The surface that the binder covers on the PhiH1 repressor-like protein of Halobacteria is made up of short strands, the loop that joins them, and a neighbouring loop leading into a helix. The binder, a 91-residue minibinder, lays its third and fourth helices across this patch.

The target sequence, which may be one domain of the protein, is: MRLSGDFMVICDERILEYLSENETGTPKQMEDSGLVRFSRSYITQRAKVLLNHGMLRHLGNGVYTLSEEGQQYLDGELDAATLEPKEE

The starting binder is: SPNMSPEQKKLVVKLVEELLASAKKKGMSADEIFAGMDEVMAIMEKNGVPVEQLADLKADMKEQNATASMVMEVLEQLVETLEEEIEEAEN

Structure prediction before any mutation:
């Protein structure tokens, strides 16, 4: 069972699932795949929130991948409520 | 990029596309692609093109132990971004 944090919304689950299945992704690729059914701008916003909570890595040029914590969350091995945003 | 002319961006696009094509054909490792990026930057410097963006991308990807497929994806997105910037500047 995934243990979500209060900061999380449904789009975040779709982003994390996409990246577990595809290794990498941009907000454009996620939108175009039909697997993350939100606007590109909203996906971009949520990817930044996930990055700031340590659930994603940003490889450059809008390319994201899962962090170890992001994978542990999907596997039910991490309580995302314990994650704090890194900076403002 | 505000630090490159459209002509400089076209040079970078050409060099990175050639590296990507070689990487796909030869099945290059991440380290081989990084060496190719060093060669691209050497040509860029010889032509007076700022290298900082490409150098920073390489450093970040190495720090994160990016796989060859991850490195190629980042470079593909760089090419797309530069092509869009060239088109906007010329239209």
């Amino acid at each position: 069972m995934r243990l979500s944090g209060d900061f999380m919304v449904i789009c975040d689950e779709r982003i994390l699932e996409y990246l577990s299945e595809n290794e990498t992704g941009t907000p454009k690729q996620m939108e175009d795949s039909g697997l993350v059914r939100f606007s590109r701008s909203y996906i971009t916003q949520r990817a930044k929130v996930l990055l700031n909570h340590g659930m994603l890595r940003h490889l450059g040029n809008g390319v994201y991948t899962l962090s170890e914590e992001g994978q542990q969350y999907l596997d039910g091995e991490l309580d995302a409520a314990t994650l704090e945003p890194k900076e403002e | 990029s505000p630090n490159m002319s459209p002509e400089q961006k076209k040079l970078v696009v050409k060099l990175v596309e050639e590296l990507l094509a070689s990487a796909k054909k030869k099945g290059m490792s991440a380290d081989e692609i990084f060496a190719g990026m060093d060669e691209v930057m050497a040509i860029m410097e010889k032509n007076g093109v700022p290298v900082e963006q490409l150098a920073d991308l390489k450093a970040d990807m190495k720090e994160q132990n990016a796989t060859a497929s991850m490195v190629m994806e980042v470079l593909e997105q760089l090419v797309e971004t530069l092509e869009e910037e060239i088109e906007e500047a010329e239209n």

At the outset, the binder's Leu57 and Gln64, on helix 3, meet the target between His58 and Asn61. On helix 4, Ser69, Met70, Glu73, Val74, Gln77 and Leu78 form a stripe running from the target's Glu23 across its Leu59 and Val63 to Asn61. All structures and effects described here are computed rather than measured, and rest on how a model rates the interface it predicts. Each design is made from, and compared with, the best binder so far, called the incumbent; replacements are always in the binder.

Arginine in place of Ser69 leaves predicted binding about the same. The serine already hydrogen-bonds to the target's Glu23, while arginine lies against that glutamate, forms a salt bridge with it and bonds to the backbone of target Asn22. The cost of ordering a long, flexible side chain may offset these additions, and Ser69 stays.

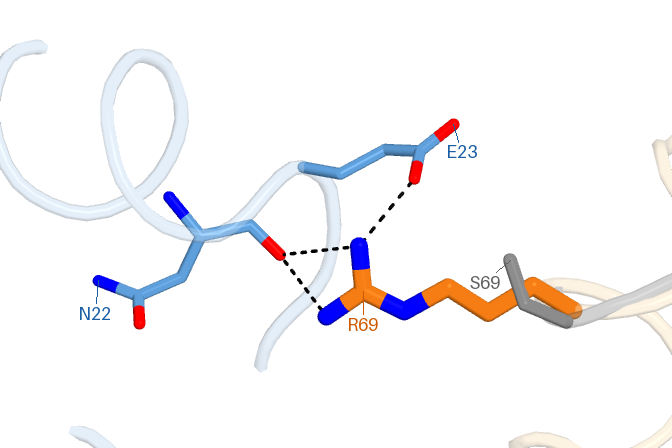
Arginine in place of Ser69 beside target Asn22 and Glu23, with the old side chain gray, the new one orange and target residues blue. Throughout, dashed lines are the polar contacts of just the one model drawn; the text goes by what most predictions agree on, which may be fewer bonds.

With alanine in place of Val74, the design is predicted to bind far worse. Valine rests on the target's Leu59, Gly60 and Val63, and its backbone hydrogen-bonds to target Asn61. The alanine variant cannot be placed reliably on the target, so its contacts are unknown, but a lone methyl group probably leaves this nonpolar patch underfilled.

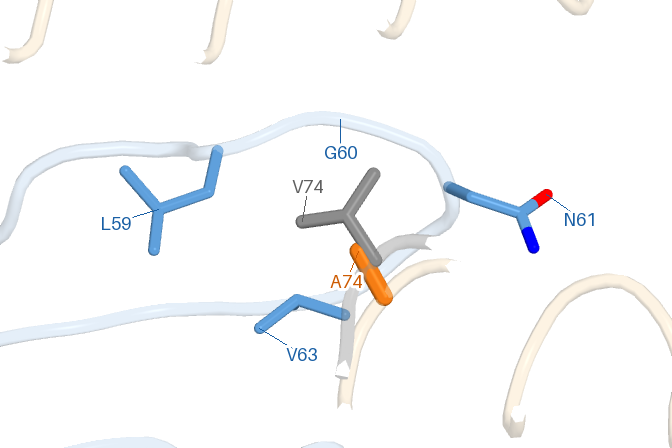
Alanine in place of Val74, with target Leu59, Gly60, Asn61 and Val63.

Tryptophan in place of Val74 also makes a far poorer predicted binder. Again no dependable arrangement of the complex emerges. The indole is presumably too bulky for the space valine occupies, which suggests that size matters here as well as nonpolar character.

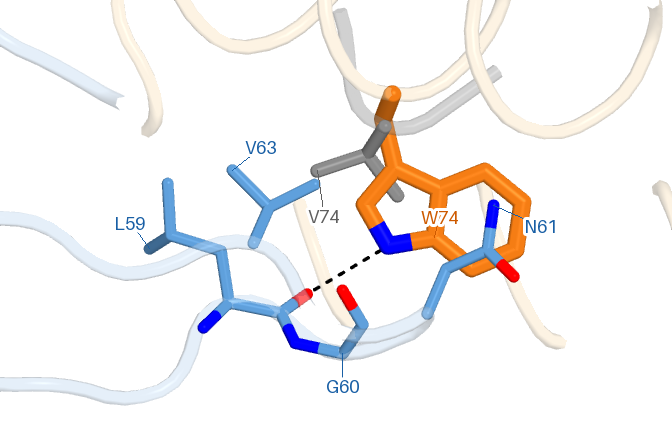
Tryptophan in place of Val74, with target Leu59, Gly60, Asn61 and Val63.

Asparagine in place of Asp60, on helix 3, is predicted to stabilize the complex. Aspartate has no consistent partner on the target, whereas asparagine hydrogen-bonds to the backbone of target His58 and Leu59. An amide can donate hydrogen bonds as well as accept them, which likely suits an exposed strand better than a carboxylate does. This design becomes the incumbent.

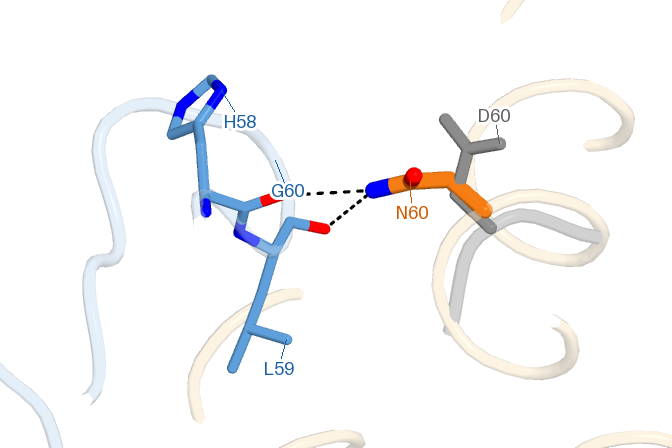
Asparagine in place of Asp60, with target His58, Leu59 and Gly60.

Asparagine in place of Ser69 makes little difference to the modelled interface. The hydrogen bond to target Glu23 gives way to a glancing contact. Since neither adding to this interaction nor weakening it has much effect, position 69 appears to contribute little, and serine is retained.

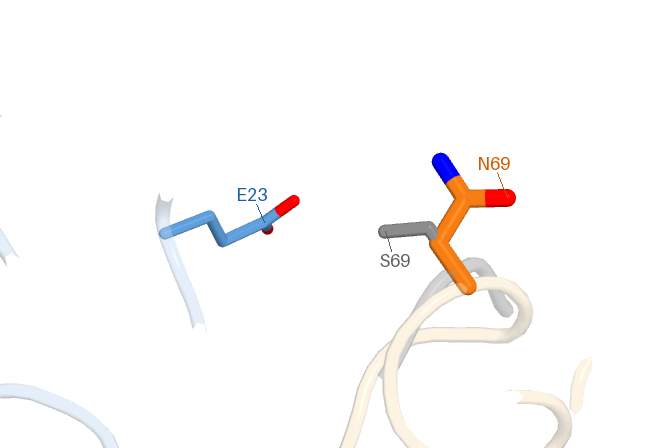
Asparagine in place of Ser69, with target Glu23.

Threonine in place of Gln53, together with alanine in place of Gln64, makes predicted binding much weaker. Of these helix 3 residues, Gln53 only grazes target Asn61, and threonine makes no lasting contact. Ala64 keeps the glutamine's backbone hydrogen bond and packing with target Arg57, but neither reaches Leu59 nor bonds to the His58 backbone. The binder's Asn60 also loses its strand hydrogen bonds, and its Met70 leaves target Thr65. Shortening Gln64 seems the likelier cause, although neither replacement is tested alone.

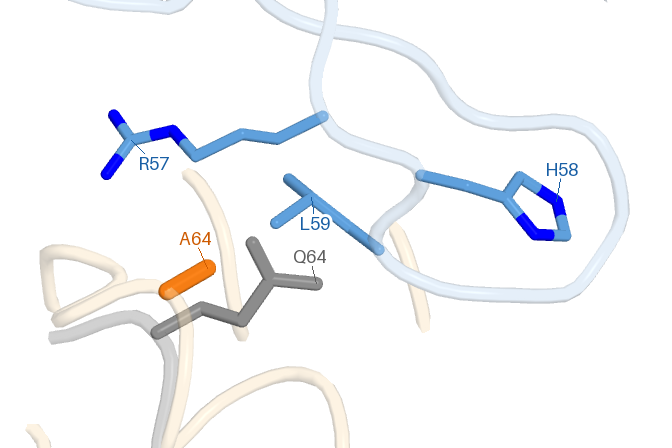
Alanine in place of Gln64, with target Arg57, His58 and Leu59.

Alanine in place of Glu73 and serine in place of Leu78 yield a better predicted binder. Glutamate hydrogen-bonds to target Gln29 and leans on Val63, while alanine sits against target Thr24 instead. Leucine scarcely reaches target Asn61, but serine hydrogen-bonds to it, a plausible gain beside a polar loop. Elsewhere, binder Gln77 gains contact with that asparagine, as binder Gln64 and Val74 lose their packing on target Leu59 and Gly60, respectively. Both replacements pass into the incumbent.

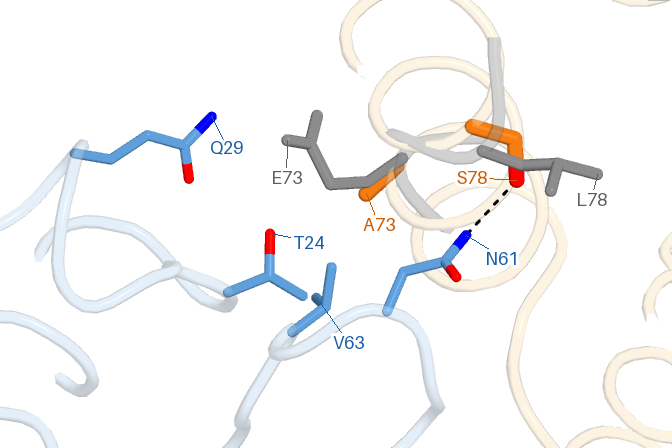
Alanine in place of Glu73 and serine in place of Leu78, with target Thr24, Gln29, Asn61 and Val63.

A design with glutamate in place of Ala73 and lysine in place of Glu76 is predicted to bind about as well as the incumbent. Glu73 recovers its contacts with target Gln29 and Val63, and neither residue at position 76 engages the target steadily. Binder Val74 gains packing on target Asn61, while binder Gln64 loses its packing on target Arg57. This hints that Ser78 matters more than Ala73 in the preceding pair, though the lysine clouds the comparison. Neither new replacement is kept.

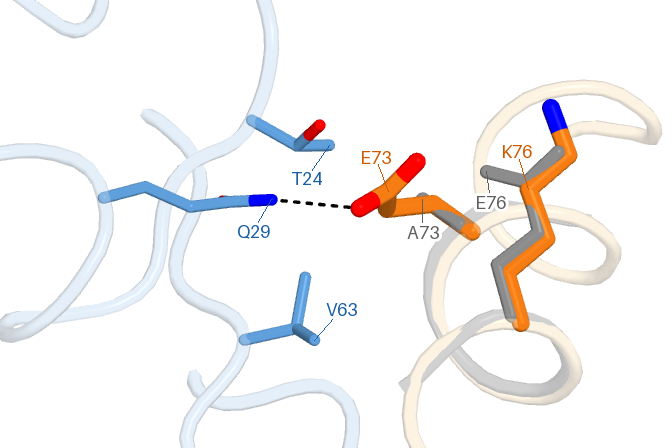
Glutamate in place of Ala73 and lysine in place of Glu76, with target Thr24, Gln29 and Val63.

With isoleucine in place of Leu57, the modelled interface deteriorates. Leucine extends from helix 3 to lie over the target's Gly60 and Asn61, whereas isoleucine only brushes Asn61. The two are similar in size and hydrophobicity, so shape is the probable reason: branching nearer the backbone puts less bulk where the target loop lies.

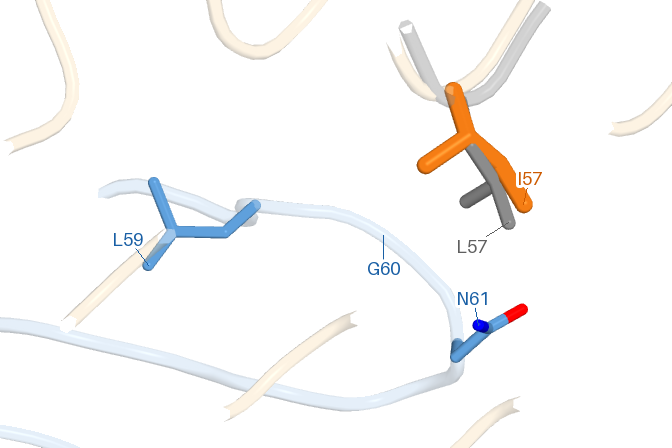
Isoleucine in place of Leu57, with target Leu59, Gly60 and Asn61.

Serine in place of Gln77 leaves predicted binding essentially unchanged. Glutamine lies across target Thr26, Asn61 and Val63, and serine exchanges that packing for a hydrogen bond to the Asn61 backbone. Binder Val74 loses its backbone bond to the same residue, and binder Gln64 its packing on target Arg57. Gains and losses apparently balance, and the incumbent stands.

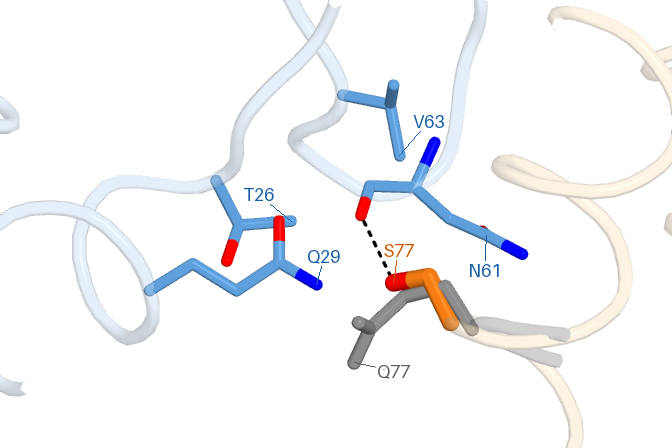
Serine in place of Gln77, with target Thr26, Gln29, Asn61 and Val63.

Valine in place of Gln77 gives a design that is predicted to bind better. It touches the same target residues, Thr26, Asn61 and Val63, so the contacts alone do not explain the gain. A compact nonpolar side chain may cover the threonine and valine methyl groups at less cost than a flexible amide. The improvement comes even though binder Gln64 loses its packing on target Arg57 and its bond to the His58 backbone. Val77 is carried forward.

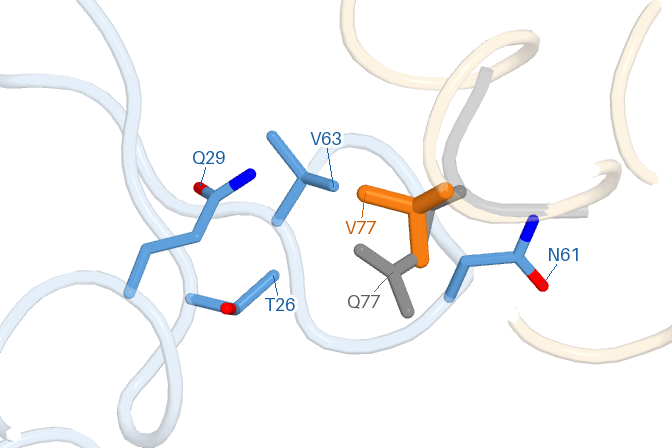
Valine in place of Gln77, with target Thr26, Gln29, Asn61 and Val63.

Arginine in place of Val74 is predicted to destabilize the complex severely. It bonds to the backbone of target Leu59 and Gly60 and rests on the glycine, but gives up valine's packing on Leu59 and Val63 and its bond to Asn61. The binder's Met61, Gln64 and Thr67 gain contacts, while its Leu57 leaves the target loop and its Asn60 loses the bond to target His58. The long, charged side chain seems to shift the binder, and the new bonds do not make up for it.

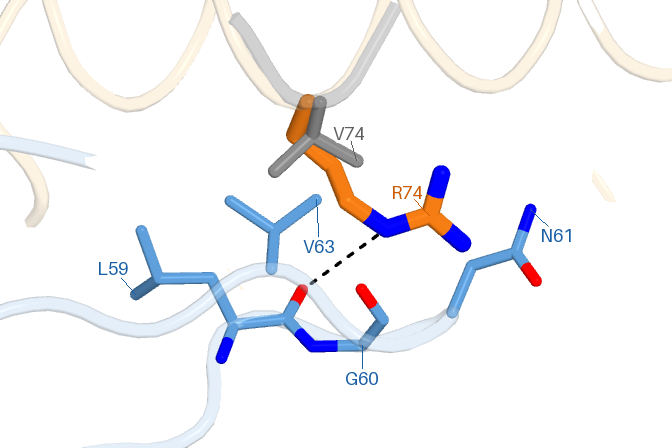
Arginine in place of Val74, with target Leu59, Gly60, Asn61 and Val63.

When aspartate in place of Gln64 is combined with glutamine in place of Met70, predicted binding is far weaker. Aspartate keeps the backbone hydrogen bond to target Arg57 but lacks the further bond that Gln64 makes to it. Methionine spans target Glu23, Leu59 and Thr65, of which the more polar Gln70 retains only Leu59. Either loss could contribute, and their shares cannot be separated.

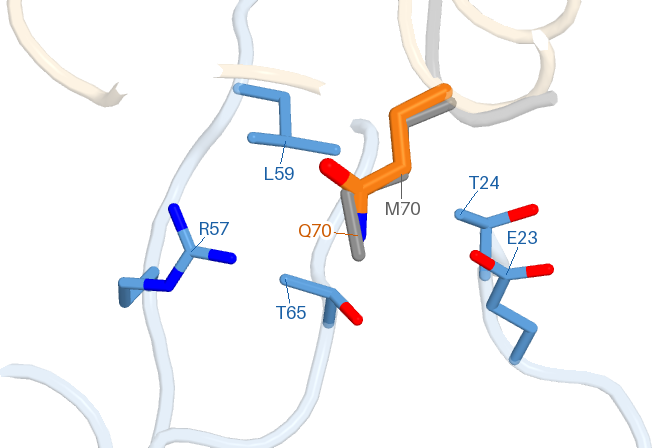
Glutamine in place of Met70, with target Glu23, Thr24, Arg57, Leu59 and Thr65.

Tryptophan in place of Asn65 and tyrosine in place of Ala66, in the loop between helices 3 and 4, produce a much poorer predicted binder. Both original residues skim target Arg57, and Ala66 also skims Leu59. Tryptophan finds no stable partner, while tyrosine presses on target Leu59 and bonds to its backbone. Meanwhile binder Leu57 comes away from target Gly60 and Asn61, and binder Asn60 loses its bond to target His58, as though the added bulk levers helix 3 aside.

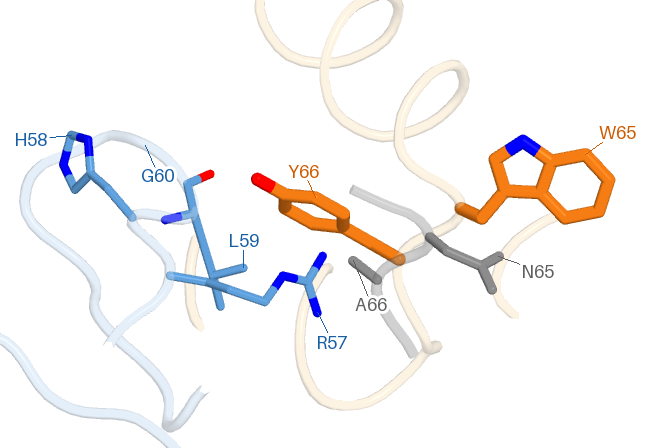
Tryptophan in place of Asn65 and tyrosine in place of Ala66, with target Arg57, His58, Leu59 and Gly60.

With glutamine in place of Met70 and serine in place of Val77, the design is predicted to bind worse. Gln70 again touches only target Leu59, and Ser77 trades valine's packing for a bond to the backbone of target Asn61. Binder Gln64 regains its bond to target His58, but this apparently cannot compensate for reduced nonpolar contact along helix 4.

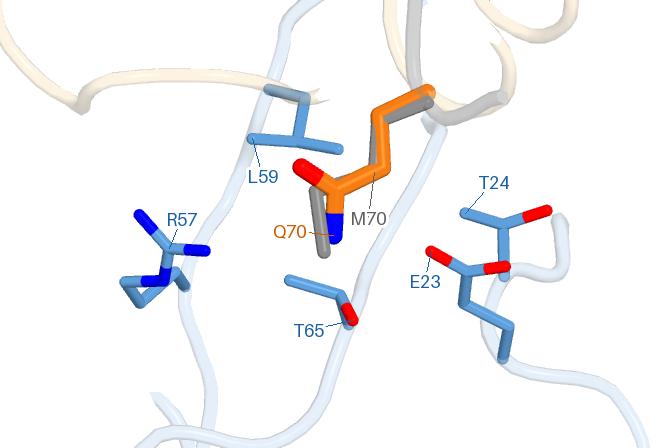
Glutamine in place of Met70, with target Glu23, Thr24, Arg57, Leu59 and Thr65.

Asparagine in place of Val77 weakens predicted binding. It hydrogen-bonds to the backbone of target Asn61 and still meets Val63, but no longer packs against Thr26 or Asn61. Taken with the similar performance of glutamine and serine, this suggests that the site accommodates polar residues but rewards nonpolar coverage more.

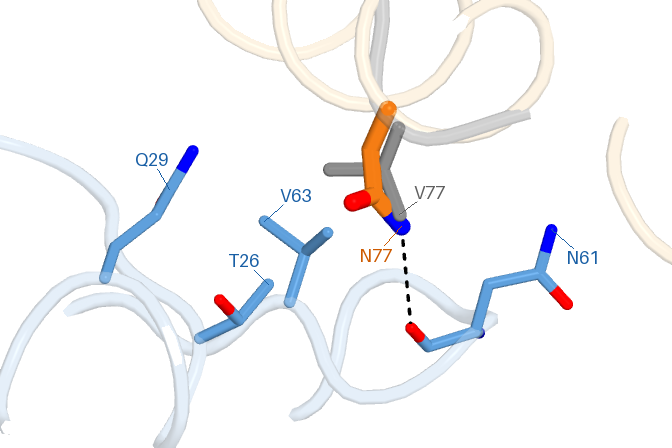
Asparagine in place of Val77, with target Thr26, Gln29, Asn61 and Val63.

Glutamine in place of Leu57 and serine in place of Asn60 are together predicted to destabilize the complex. Glutamine keeps only a faint contact with target Asn61, where leucine covers both Gly60 and Asn61. Serine, probably too short to reproduce asparagine's bonds to the target's His58 and Leu59 backbone, merely grazes Leu59. Binder Gln64 recovers its bond to target His58, but the incumbent remains ahead.

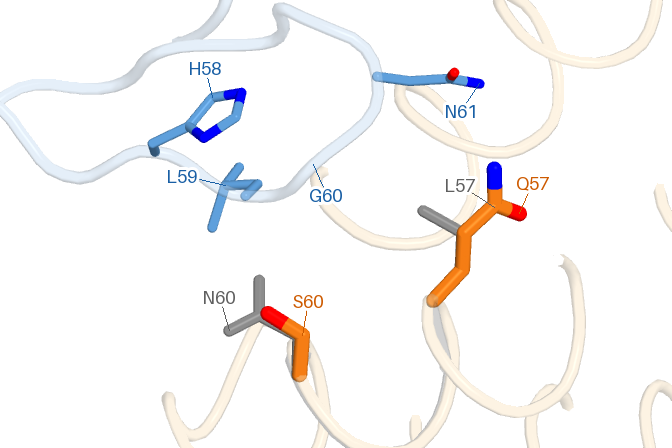
Glutamine in place of Leu57 and serine in place of Asn60, with target His58, Leu59, Gly60 and Asn61.

The best design of the series thus carries asparagine in place of Asp60, alanine in place of Glu73, valine in place of Gln77 and serine in place of Leu78. It is predicted to bind far better than the starting binder, and its interface is modelled with confidence.

Its sequence is: SPNMSPEQKKLVVKLVEELLASAKKKGMSADEIFAGMDEVMAIMEKNGVPVEQLADLKANMKEQNATASMVMAVLEVSVETLEEEIEEAEN

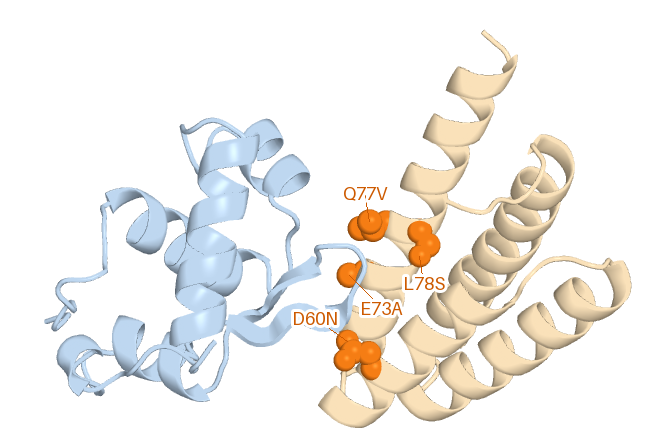
The whole final complex, with the target pale blue, the binder pale orange and side chains that differ from the start as orange spheres.

Against this target, the predictions favor a closely fitted nonpolar centre bordered by neutral hydrogen-bonding groups. On helix 4, the binder needs a valine-sized side chain at position 74, over the target's Leu59 and Val63, and benefits from another valine at 77. On helix 3, leucine at 57 covers the target's Gly60 and Asn61, and asparagine at 60 pairs with the backbone of its strand. Paired replacements suggest, less directly, methionine at 70 to span the neighbouring surface, glutamine at 64 for target Arg57 and serine at 78 for target Asn61. Binder positions 69, 73 and 76 appear more tolerant. The predictions disfavor a much smaller, bulkier or charged residue at 74, isoleucine at 57, a pair of large aromatics in the loop at 65 and 66, and hydrogen bonds gained at the expense of the central nonpolar packing.